Designing a minibinder for a Piscirickettsia salmonis HTH-type transcriptional regulator

Target sequence: MNVENTGIVTELMNNTLQKLLPKIPTSKSDITGHLSKNLKQLMLQADVDSSELSQHTNLTISTINRLRSGSSSVNPTVTTLIPIANYFGVSIESLI

Starting binder: SSEEDDRIRREILKEFMPVVKGGFAFVAKANGKTVPEAIVREAERQVRKFLYGPIPPPELMRRLTSLLKKLA

Backbone model:
């Protein structure tokens, strides 16, 4: 048989995958967005700014502002999330 | 919820793997071959890495196509 059969099957698999893509649950980029929303809400409710949170978590103000912005293409590390979760008394899961 | 997300991923796996396996079987048969079980296991492993891990859709397709070409 020939290259045409490989191409036909590749197209079938890809078409099926494209149909399924919208059903796939939250990606890593959604973690960044969820964290941004949740961190803003927690800071507002606790009446703390980035400077105060930085002081108590030992994260830089720049790091905290980046997390609040939600624009990072890189998911936060566990070492970043743990002190934030501990400060607010919430689980890491609830942040992301 | 994470439980609902996991259920959805399992449903997608159940929908997608027959297409992958059927396509592999079709190409292998067309070339006078059978599909080695190891190739099927590797394809499923890659689909799971896509569903539960970080690989994006174009990379999954590249990996599945690479396995498929071994059957041609």
């Amino acid at each position: 048989m020939n290259v045409e059969n490989t191409g036909i099957v590749t197209e079938l698999m890809n078409n099926t995958l494209q149909k399924l893509l919208p059903k796939i649950p939250t990606s890593k980029s959604d973690i960044t967005g969820h964290l941004s929303k949740n961190l803003k809400q927690l800071m507002l409710q606790a009446d703390v700014d980035s400077s105060e949170l930085s002081q108590h978590t030992n994260l830089t103000i720049s790091t905290i502002n980046r997390l609040r912005s939600g624009s990072s293409s890189v998911n936060p590390t566990v070492t970043t999330l743990i002190p934030i979760a501990n400060y607010f008394g919430v689980s890491i899961e609830s942040l992301i | 919820s994470s439980e609902e997300d996991d259920r959805i991923r399992r449903e997608i796996l159940k929908e997608f793997m027959p297409v992958v396996k059927g396509g592999f079987a079709f190409v292998a048969k067309a070339n006078g071959k059978t599909v080695p079980e190891a190739i099927v296991r590797e394809a499923e492993r890659q689909v799971r890495k896509f569903l539960y891990g970080p690989i994006p859709p174009p990379e999954l397709m590249r990996r599945l196509t690479s396995l498929l070409k071994k059957l041609a």

All structures and binding effects described here are predicted by computation, and none has been measured.

Trial 1. How does the starting binder respond to p.Phe50Met in helix 2, p.Thr65Val in helix 3, and the loop mutations p.Pro54Leu and p.Ala72Met?

Result: The set is predicted to strengthen binding and becomes the best design so far. Binder Val65 rests against target Thr10 and binder Met72 against target Asn2, where their predecessors made only glancing contact. Binder Met50 keeps target Ile24 but gives up Leu17 and Leu21, while binder Leu54 finds no steady partner. Closer packing around the end of helix 3 may help, though no mutation is isolated.

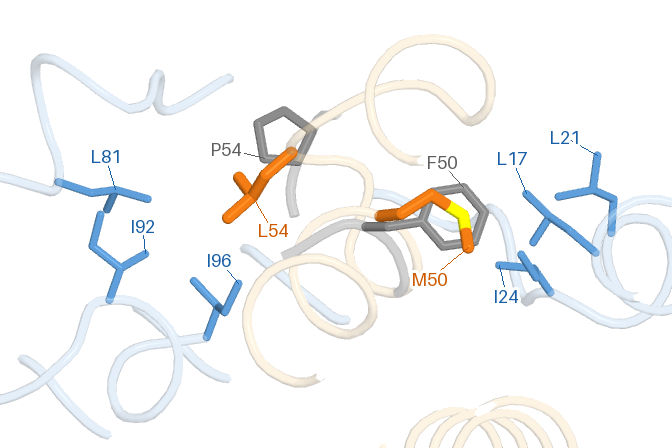
Overlay of p.Phe50Met and p.Pro54Leu near target Leu17, Leu21 and Ile24, with old side chains gray, new ones orange and target residues blue. Only one of the repeated predictions is pictured each time, with dashes for its possible hydrogen bonds; the text follows the consensus of the predictions, so the two can differ.

Trial 2. What follows from p.Pro57Thr in helix 3 and p.Met72Arg at the binder's tip?

Result: Predicted binding weakens greatly, and the mutations are dropped. No reliable complex is modelled. Binder Pro57 lay against target Leu21, and binder Met72 against target Asn2. Both replacements are more polar, and threonine also lacks proline's rigid ring.

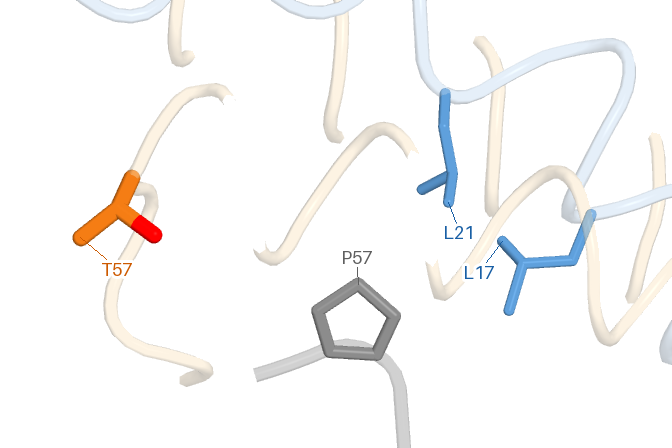
Overlay of p.Pro57Thr beside target Leu17 and Leu21.

Trial 3. What about p.Phe16Gln, p.Val19Tyr and p.Val20Ala in helix 1, with p.Leu64Gly in helix 3?

Result: These are predicted to weaken binding severely and are not kept. The binder's placement becomes uncertain. Its Phe16, Val19 and Val20 together covered target Leu12, Met13, Thr16, Leu17 and Leu20. Polar or smaller groups probably cover this oily patch poorly, and glycine may destabilize helix 3.

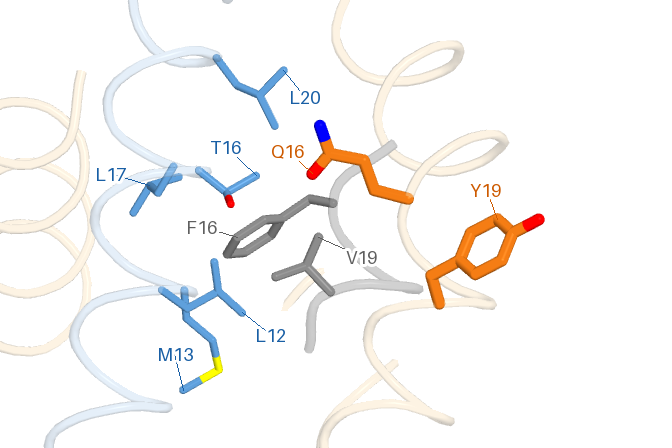
Overlay of p.Phe16Gln and p.Val19Tyr near target Leu12, Met13, Leu17 and Leu20.

Trial 4. How do p.Ser2Phe and p.Asp6Phe, early in helix 1, fare alongside p.Pro57Phe and p.Met72Gln?

Result: A large weakening of binding is predicted, so the design stays as it was. Binder Phe2 meets target Ile31 and Gln41 instead of His34, while binder Phe6 has no steady partner. Binder Phe57 spreads over target Leu17, Gln18 and Leu21, and binder Gln72 hydrogen-bonds to target Thr6. Binder Phe26 loses target Val9 and binder Met61 loses target Leu17, but the contacts do not clearly explain so large a decline.

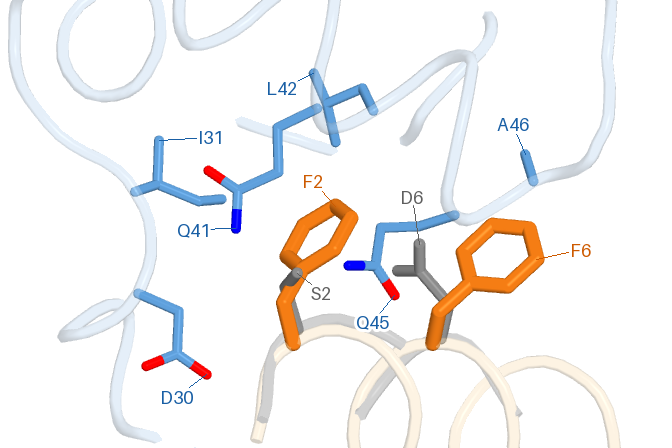
Overlay of p.Ser2Phe and p.Asp6Phe near target Asp30, Ile31 and Gln41.

Trial 5. What happens with p.Val19Asn in helix 1 and p.Arg48Tyr in helix 2?

Result: The pair is predicted to weaken binding sharply and is discarded. No trustworthy pose emerges. Binder Val19 nestled against target Leu12, Met13 and Thr16, whereas binder Arg48 had no steady contact. A polar amide on that largely nonpolar surface is the likelier cause.

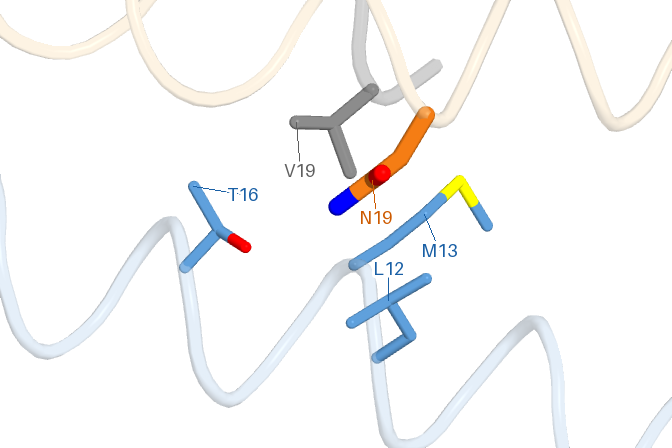
Overlay of p.Val19Asn beside target Leu12, Met13 and Thr16.

Trial 6. What does p.Tyr52Lys, at the end of helix 2, do by itself?

Result: Binding is predicted to become much weaker, and tyrosine stays. The complex cannot be modelled with confidence. Binder Tyr52 had no steady hold on the target, so lost contacts do not explain this.

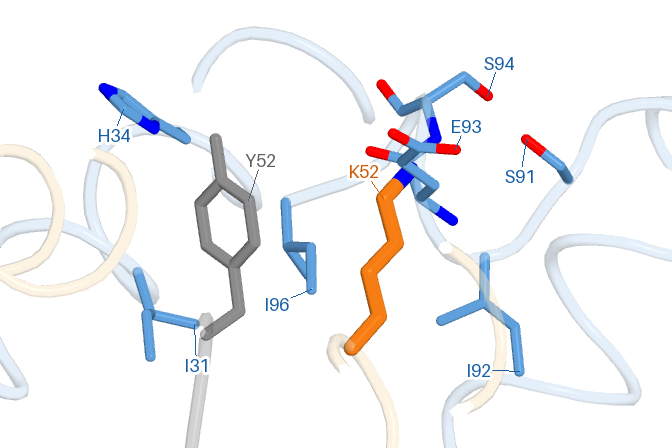
Overlay of p.Tyr52Lys near target Ile31, His34 and Ile96.

Trial 7. How does the binder take p.Ser2Ala and p.Phe16Tyr in helix 1, p.Leu54Lys in the loop and p.Leu68Phe in helix 3?

Result: The combination is predicted to weaken binding and is set aside. Binder Tyr16 preserves the ring's packing and hydrogen-bonds to the backbone of target Met13, a residue that binder Phe68 also reaches. Binder Ala2 loses target His34, and binder Lys54 remains unpartnered. Burying a hydroxyl may cost more than its hydrogen bond returns, but the other mutations could be responsible.

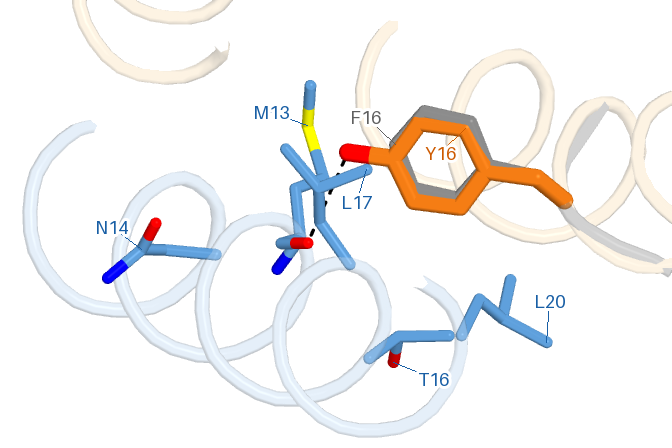
Close-up of p.Phe16Tyr with target Met13, Thr16, Leu17 and Leu20.

Trial 8. What comes of p.Ile12Val and p.Glu15Phe, both in helix 1?

Result: They are predicted to weaken binding substantially, and neither is retained. The pose is unresolved. Binder Ile12 fitted against target Leu20, Lys23 and Ile24, and binder Glu15 formed a salt bridge with that lysine. Valine has less reach, and phenylalanine cannot pair with a charge.

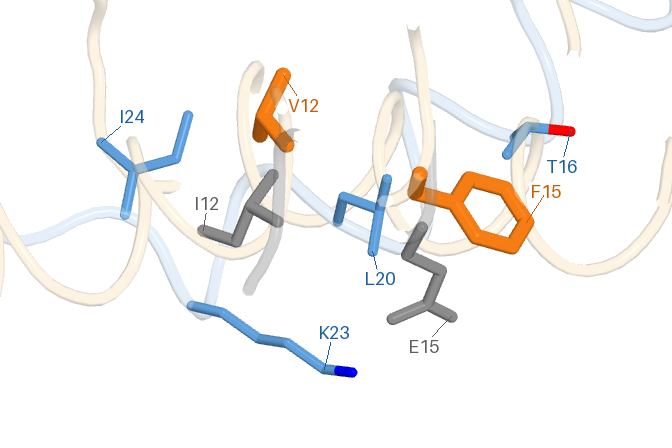
Overlay of p.Ile12Val and p.Glu15Phe near target Leu20, Lys23 and Ile24.

Trial 9. What is the effect of p.Phe26Leu in helix 1?

Result: Predicted binding is essentially unchanged, and the best design so far keeps phenylalanine. Binder Leu26 holds target Asn5 but loses Val9, while binder Leu64 settles against target Met13. An aromatic ring appears dispensable at position 26.

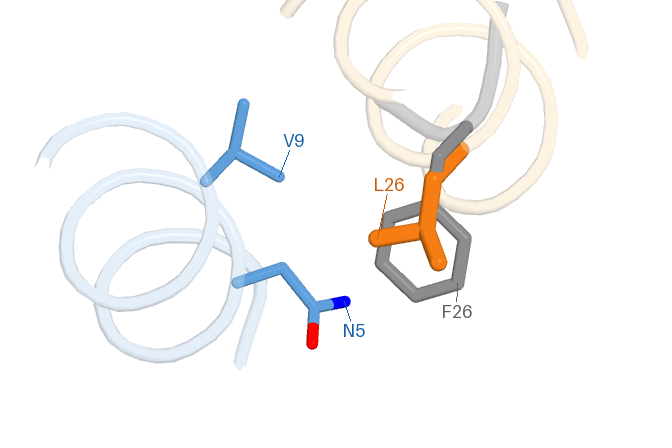
Close-up of p.Phe26Leu with target Asn5 and Val9.

Trial 10. What if helix 1 takes p.Asp5Leu, p.Ile8Ala and p.Ala25Lys, and helix 3 takes p.Val65Ile?

Result: This set is predicted to weaken binding greatly and is not adopted. Binder Leu5 removes a negative charge near target Asp30. It and binder Ala8 still touch target Pro25, but binder Arg9 no longer does. Binder Met50 shifts from target Ile24 to Leu21, binder Ile65 stays on target Thr10, and binder Lys25 has no steady contact. Thinner packing around the target's Ile24 and Pro25 may contribute.

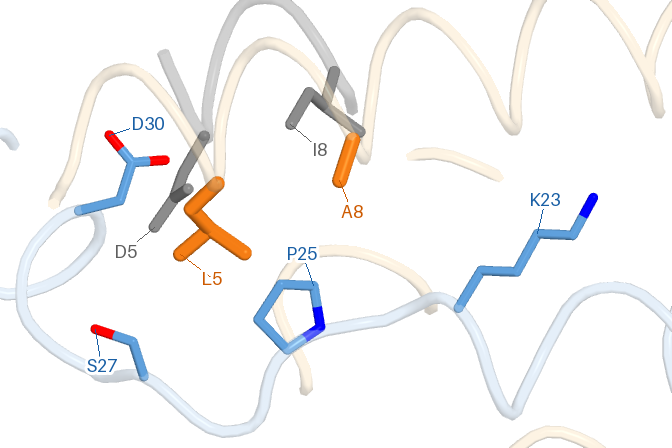
Close-up of p.Asp5Leu and p.Ile8Ala with target Lys23, Pro25 and Asp30.

Trial 11. How does p.Asp5Tyr perform together with p.Val65Ile?

Result: Much weaker binding is predicted, and the pair is dropped. There is no dependable pose to inspect. Binder Asp5 lay on target Pro25, and binder Val65 on target Thr10. The recurrence of isoleucine from trial 10 suggests that position 65 may have little spare room, but position 5 changes both times too.

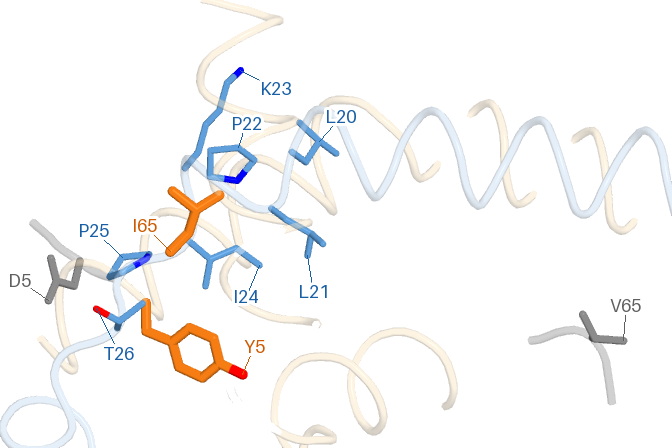
Overlay for p.Asp5Tyr and p.Val65Ile, with target Lys23, Ile24 and Pro25 drawn.

Trial 12. What follows from p.Ser1Arg at the binder's start, with p.Asn31Ala, p.Tyr52Phe and p.Pro57Glu in helices 1, 2 and 3 respectively?

Result: The mutations are predicted to weaken binding and go no further. Binder Arg1 hydrogen-bonds to target His34 but sits near the likewise positive target Lys37. Binder Ala31 gives up a hydrogen bond to target Asn2, and binder Phe52 makes no steady contact. Binder Glu57 hydrogen-bonds to target Gln18 while lying against Leu17 and Leu21. Repulsion, the lost bond or a charge beside leucines could outweigh the gains.

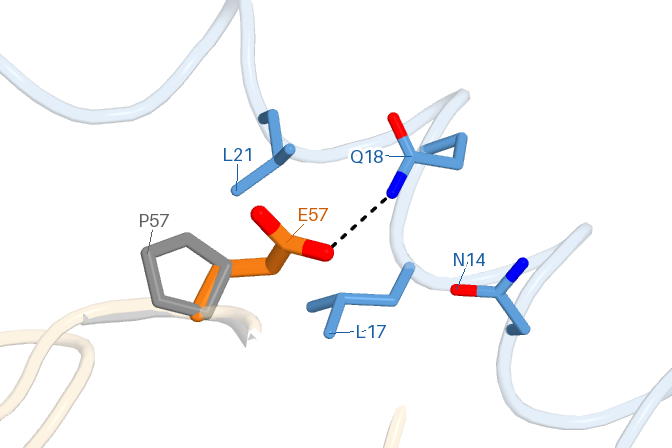
Overlay of p.Pro57Glu near target Leu17, Gln18 and Leu21.

Trial 13. What do p.Gly23Gln in helix 1 and p.Arg48His in helix 2 bring?

Result: Binding is predicted to weaken, so both are left out. Where glycine only grazed target Val9, binder Gln23 presses on target Val9, Leu12 and Met13, and binder Phe26 loses target Asn5. Binder position 48 remains without a steady partner. The glutamine may wedge a polar group into a close, nonpolar fit.

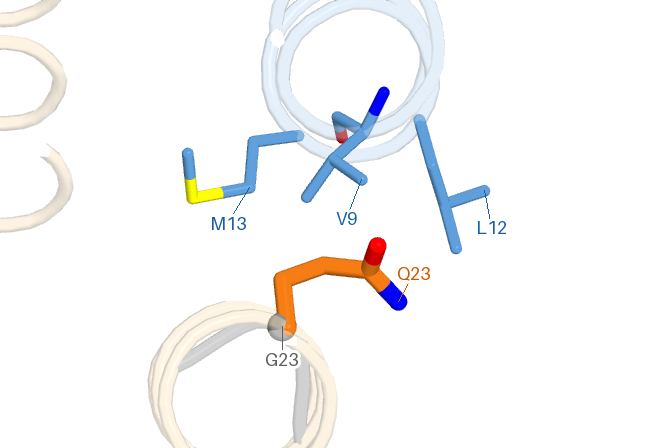
Overlay of p.Gly23Gln beside target Val9, Leu12 and Met13.

Trial 14. How does p.Asp5Tyr fare when paired with p.Lys49Phe in helix 2?

Result: The pair is predicted to strengthen binding greatly, giving a new best design so far. Binder Tyr5 lies across target Pro25, Ser27 and Asp30 without aspartate's charge repulsion. Binder Phe49 reaches target Val78 and Ile92, where lysine had no steady contact. Binder Arg45 gains a salt bridge to target Glu93, and binder Leu54 a backbone hydrogen bond to target Val78.

The ring at position 49 plausibly anchors a second hydrophobic patch, although neither mutation is tested alone. Tyr5 is evidently tolerated here, which adds to the suspicion of Ile65 in trial 11.

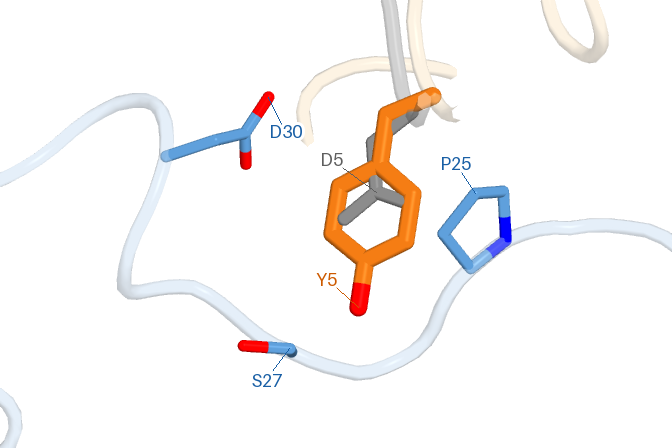
Close-up of p.Asp5Tyr with target Pro25, Ser27 and Asp30.

Trial 15. What happens when helix 1 receives p.Ser2Gln, p.Phe16Arg, p.Val27Ala and p.Ala30Thr?

Result: A steep weakening of binding is predicted, and none is kept. No convincing pose is found. Binder Ser2 and Ala30 only brushed the target, but arginine would put a charge among target Met13, Leu17 and Leu20, where binder Phe16 sat. Shrinking binder Val27 may also uncover target Val9.

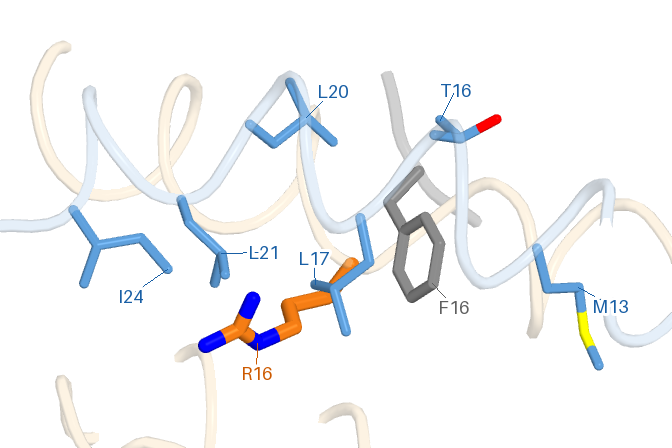
Overlay of p.Phe16Arg near target Met13, Leu17 and Leu20.

Trial 16. What does p.Pro57Asn alone do at the start of helix 3?

Result: It is predicted to weaken binding drastically, so proline remains. The binder has no well-defined placement. Its Pro57 rested on target Leu21, and variants with threonine, phenylalanine or glutamate here also fared worse, albeit with other mutations. Since even nonpolar phenylalanine is among them, proline's compact shape and backbone rigidity may be what matters.

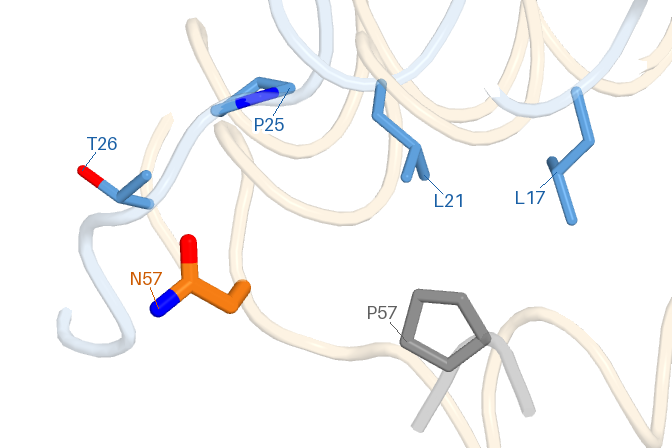
Overlay of p.Pro57Asn near target Leu17 and Leu21.

Trial 17. How do p.Ile12Val, p.Met50Ala and p.Leu68Val, one in each helix, combine with p.Leu54Gln in the loop?

Result: Together they are predicted to weaken binding greatly and are discarded. Binder Val12 loses target Lys23, binder Ala50 loses target Ile24, and binder Val68 only skims target Thr6, Val9 and Met13. Binder Gln54 gives up leucine's packing on target Thr77, Val78 and Leu81, along with the backbone hydrogen bond. The salt bridge to target Glu93 also disappears. Smaller or more polar side chains seem to loosen both patches.

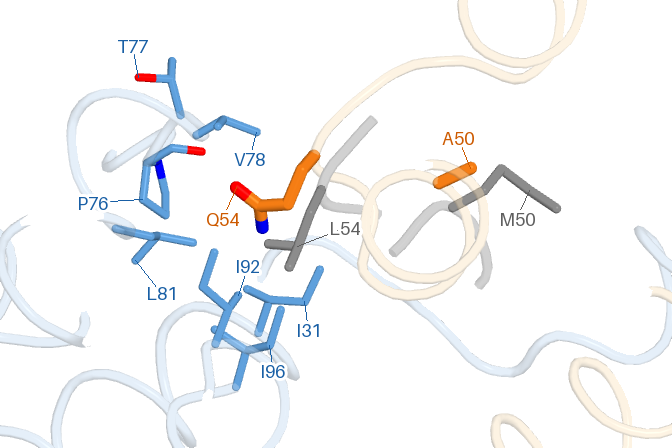
Close-up of p.Leu54Gln and p.Met50Ala with target Thr77, Val78 and Leu81.

Trial 18. What does p.Tyr52Lys do in the present design?

Result: This time it is predicted to strengthen binding, and it joins the best design so far. Binder Tyr52 had come to touch target Ile31 and Ile96. Lysine keeps Ile31, while binder Leu54 takes up target Ile96 and binder Arg9 gains target Ile31. A slimmer, flexible side chain may let its neighbors settle. The contrast with trial 6 suggests that the benefit depends on the arrangement gained in trial 14.

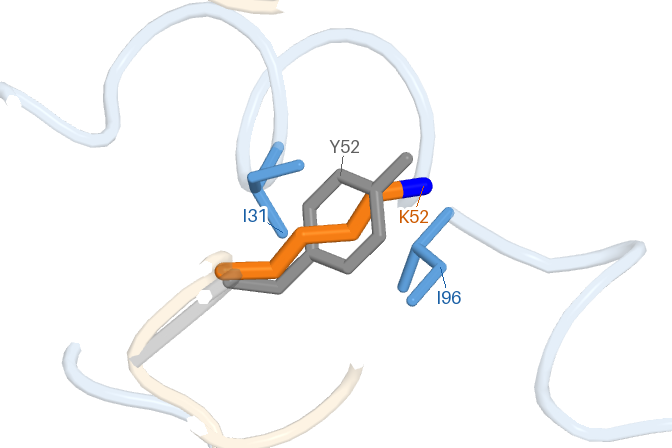
Close-up of p.Tyr52Lys with target Ile31 and Ile96.

Trial 19. What comes of p.Arg9Met and p.Val20Met in helix 1, p.Arg45Asn in helix 2 and p.Leu54Gln in the loop?

Result: Binding is predicted to weaken severely, and the set is dropped. No credible complex forms in the model. Replacing binder Arg9 and Arg45 removes the salt-bridge partners of target Asp30 and Glu93. Binder Gln54 would bring an amide to target Val78, Leu81 and Ile96, and binder Met20 might crowd target Met13. Their separate effects are unknown.

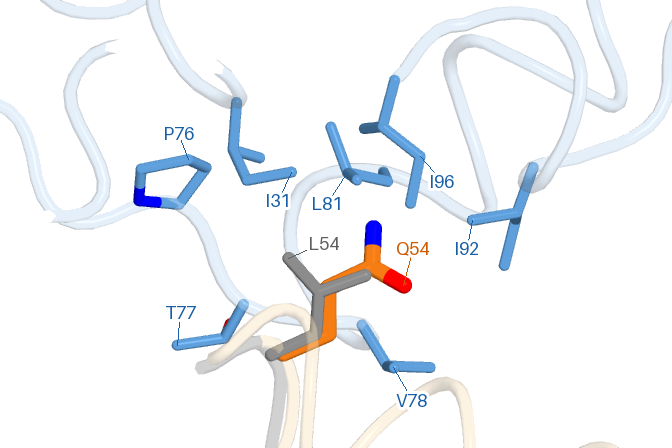
Overlay of p.Leu54Gln near target Val78, Leu81 and Ile96.

The overall best design comes from trial 18 and is predicted to bind far more strongly than the start, with a confidently modelled interface. It carries p.Asp5Tyr, p.Lys49Phe, p.Phe50Met, p.Tyr52Lys, p.Pro54Leu, p.Thr65Val and p.Ala72Met.

Final binder: SSEEYDRIRREILKEFMPVVKGGFAFVAKANGKTVPEAIVREAERQVRFMLKGLIPPPELMRRLVSLLKKLM

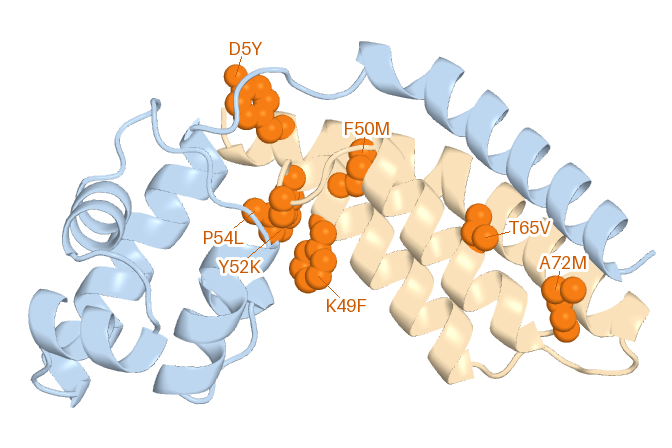
The whole final complex, with the target pale blue, the binder pale orange and side chains that differ from the start as orange spheres.

For this target, the predictions favor nonpolar coverage of the stretch from its Thr6 to Pro25. The binder supplies this through Ile12, Phe16, Val19, Val20 and Val27 in helix 1, Met50 and Leu51 in helix 2, and Pro57, Leu60, Met61, Val65 and Leu68 in helix 3. They also favor hydrophobic side chains, here binder Phe49 and Leu54, on the second patch formed by target Val78, Leu81, Ile92 and Ile96. With that patch engaged, lysine is preferred to tyrosine at binder position 52.

Around the edges, the favored design pairs binder Arg9, Glu15 and Arg45 with target Asp30, Lys23 and Glu93 respectively, and places uncharged Tyr5 near target Asp30. Binder position 26 accepts either phenylalanine or leucine.

The predictions argue against replacing binder Pro57. More tentatively, since these mutations came in groups, they discourage polar or charged groups at binder positions 16, 19 and 54, glutamine at 23, isoleucine at 65, smaller side chains at the packed positions, and loss of the salt bridges.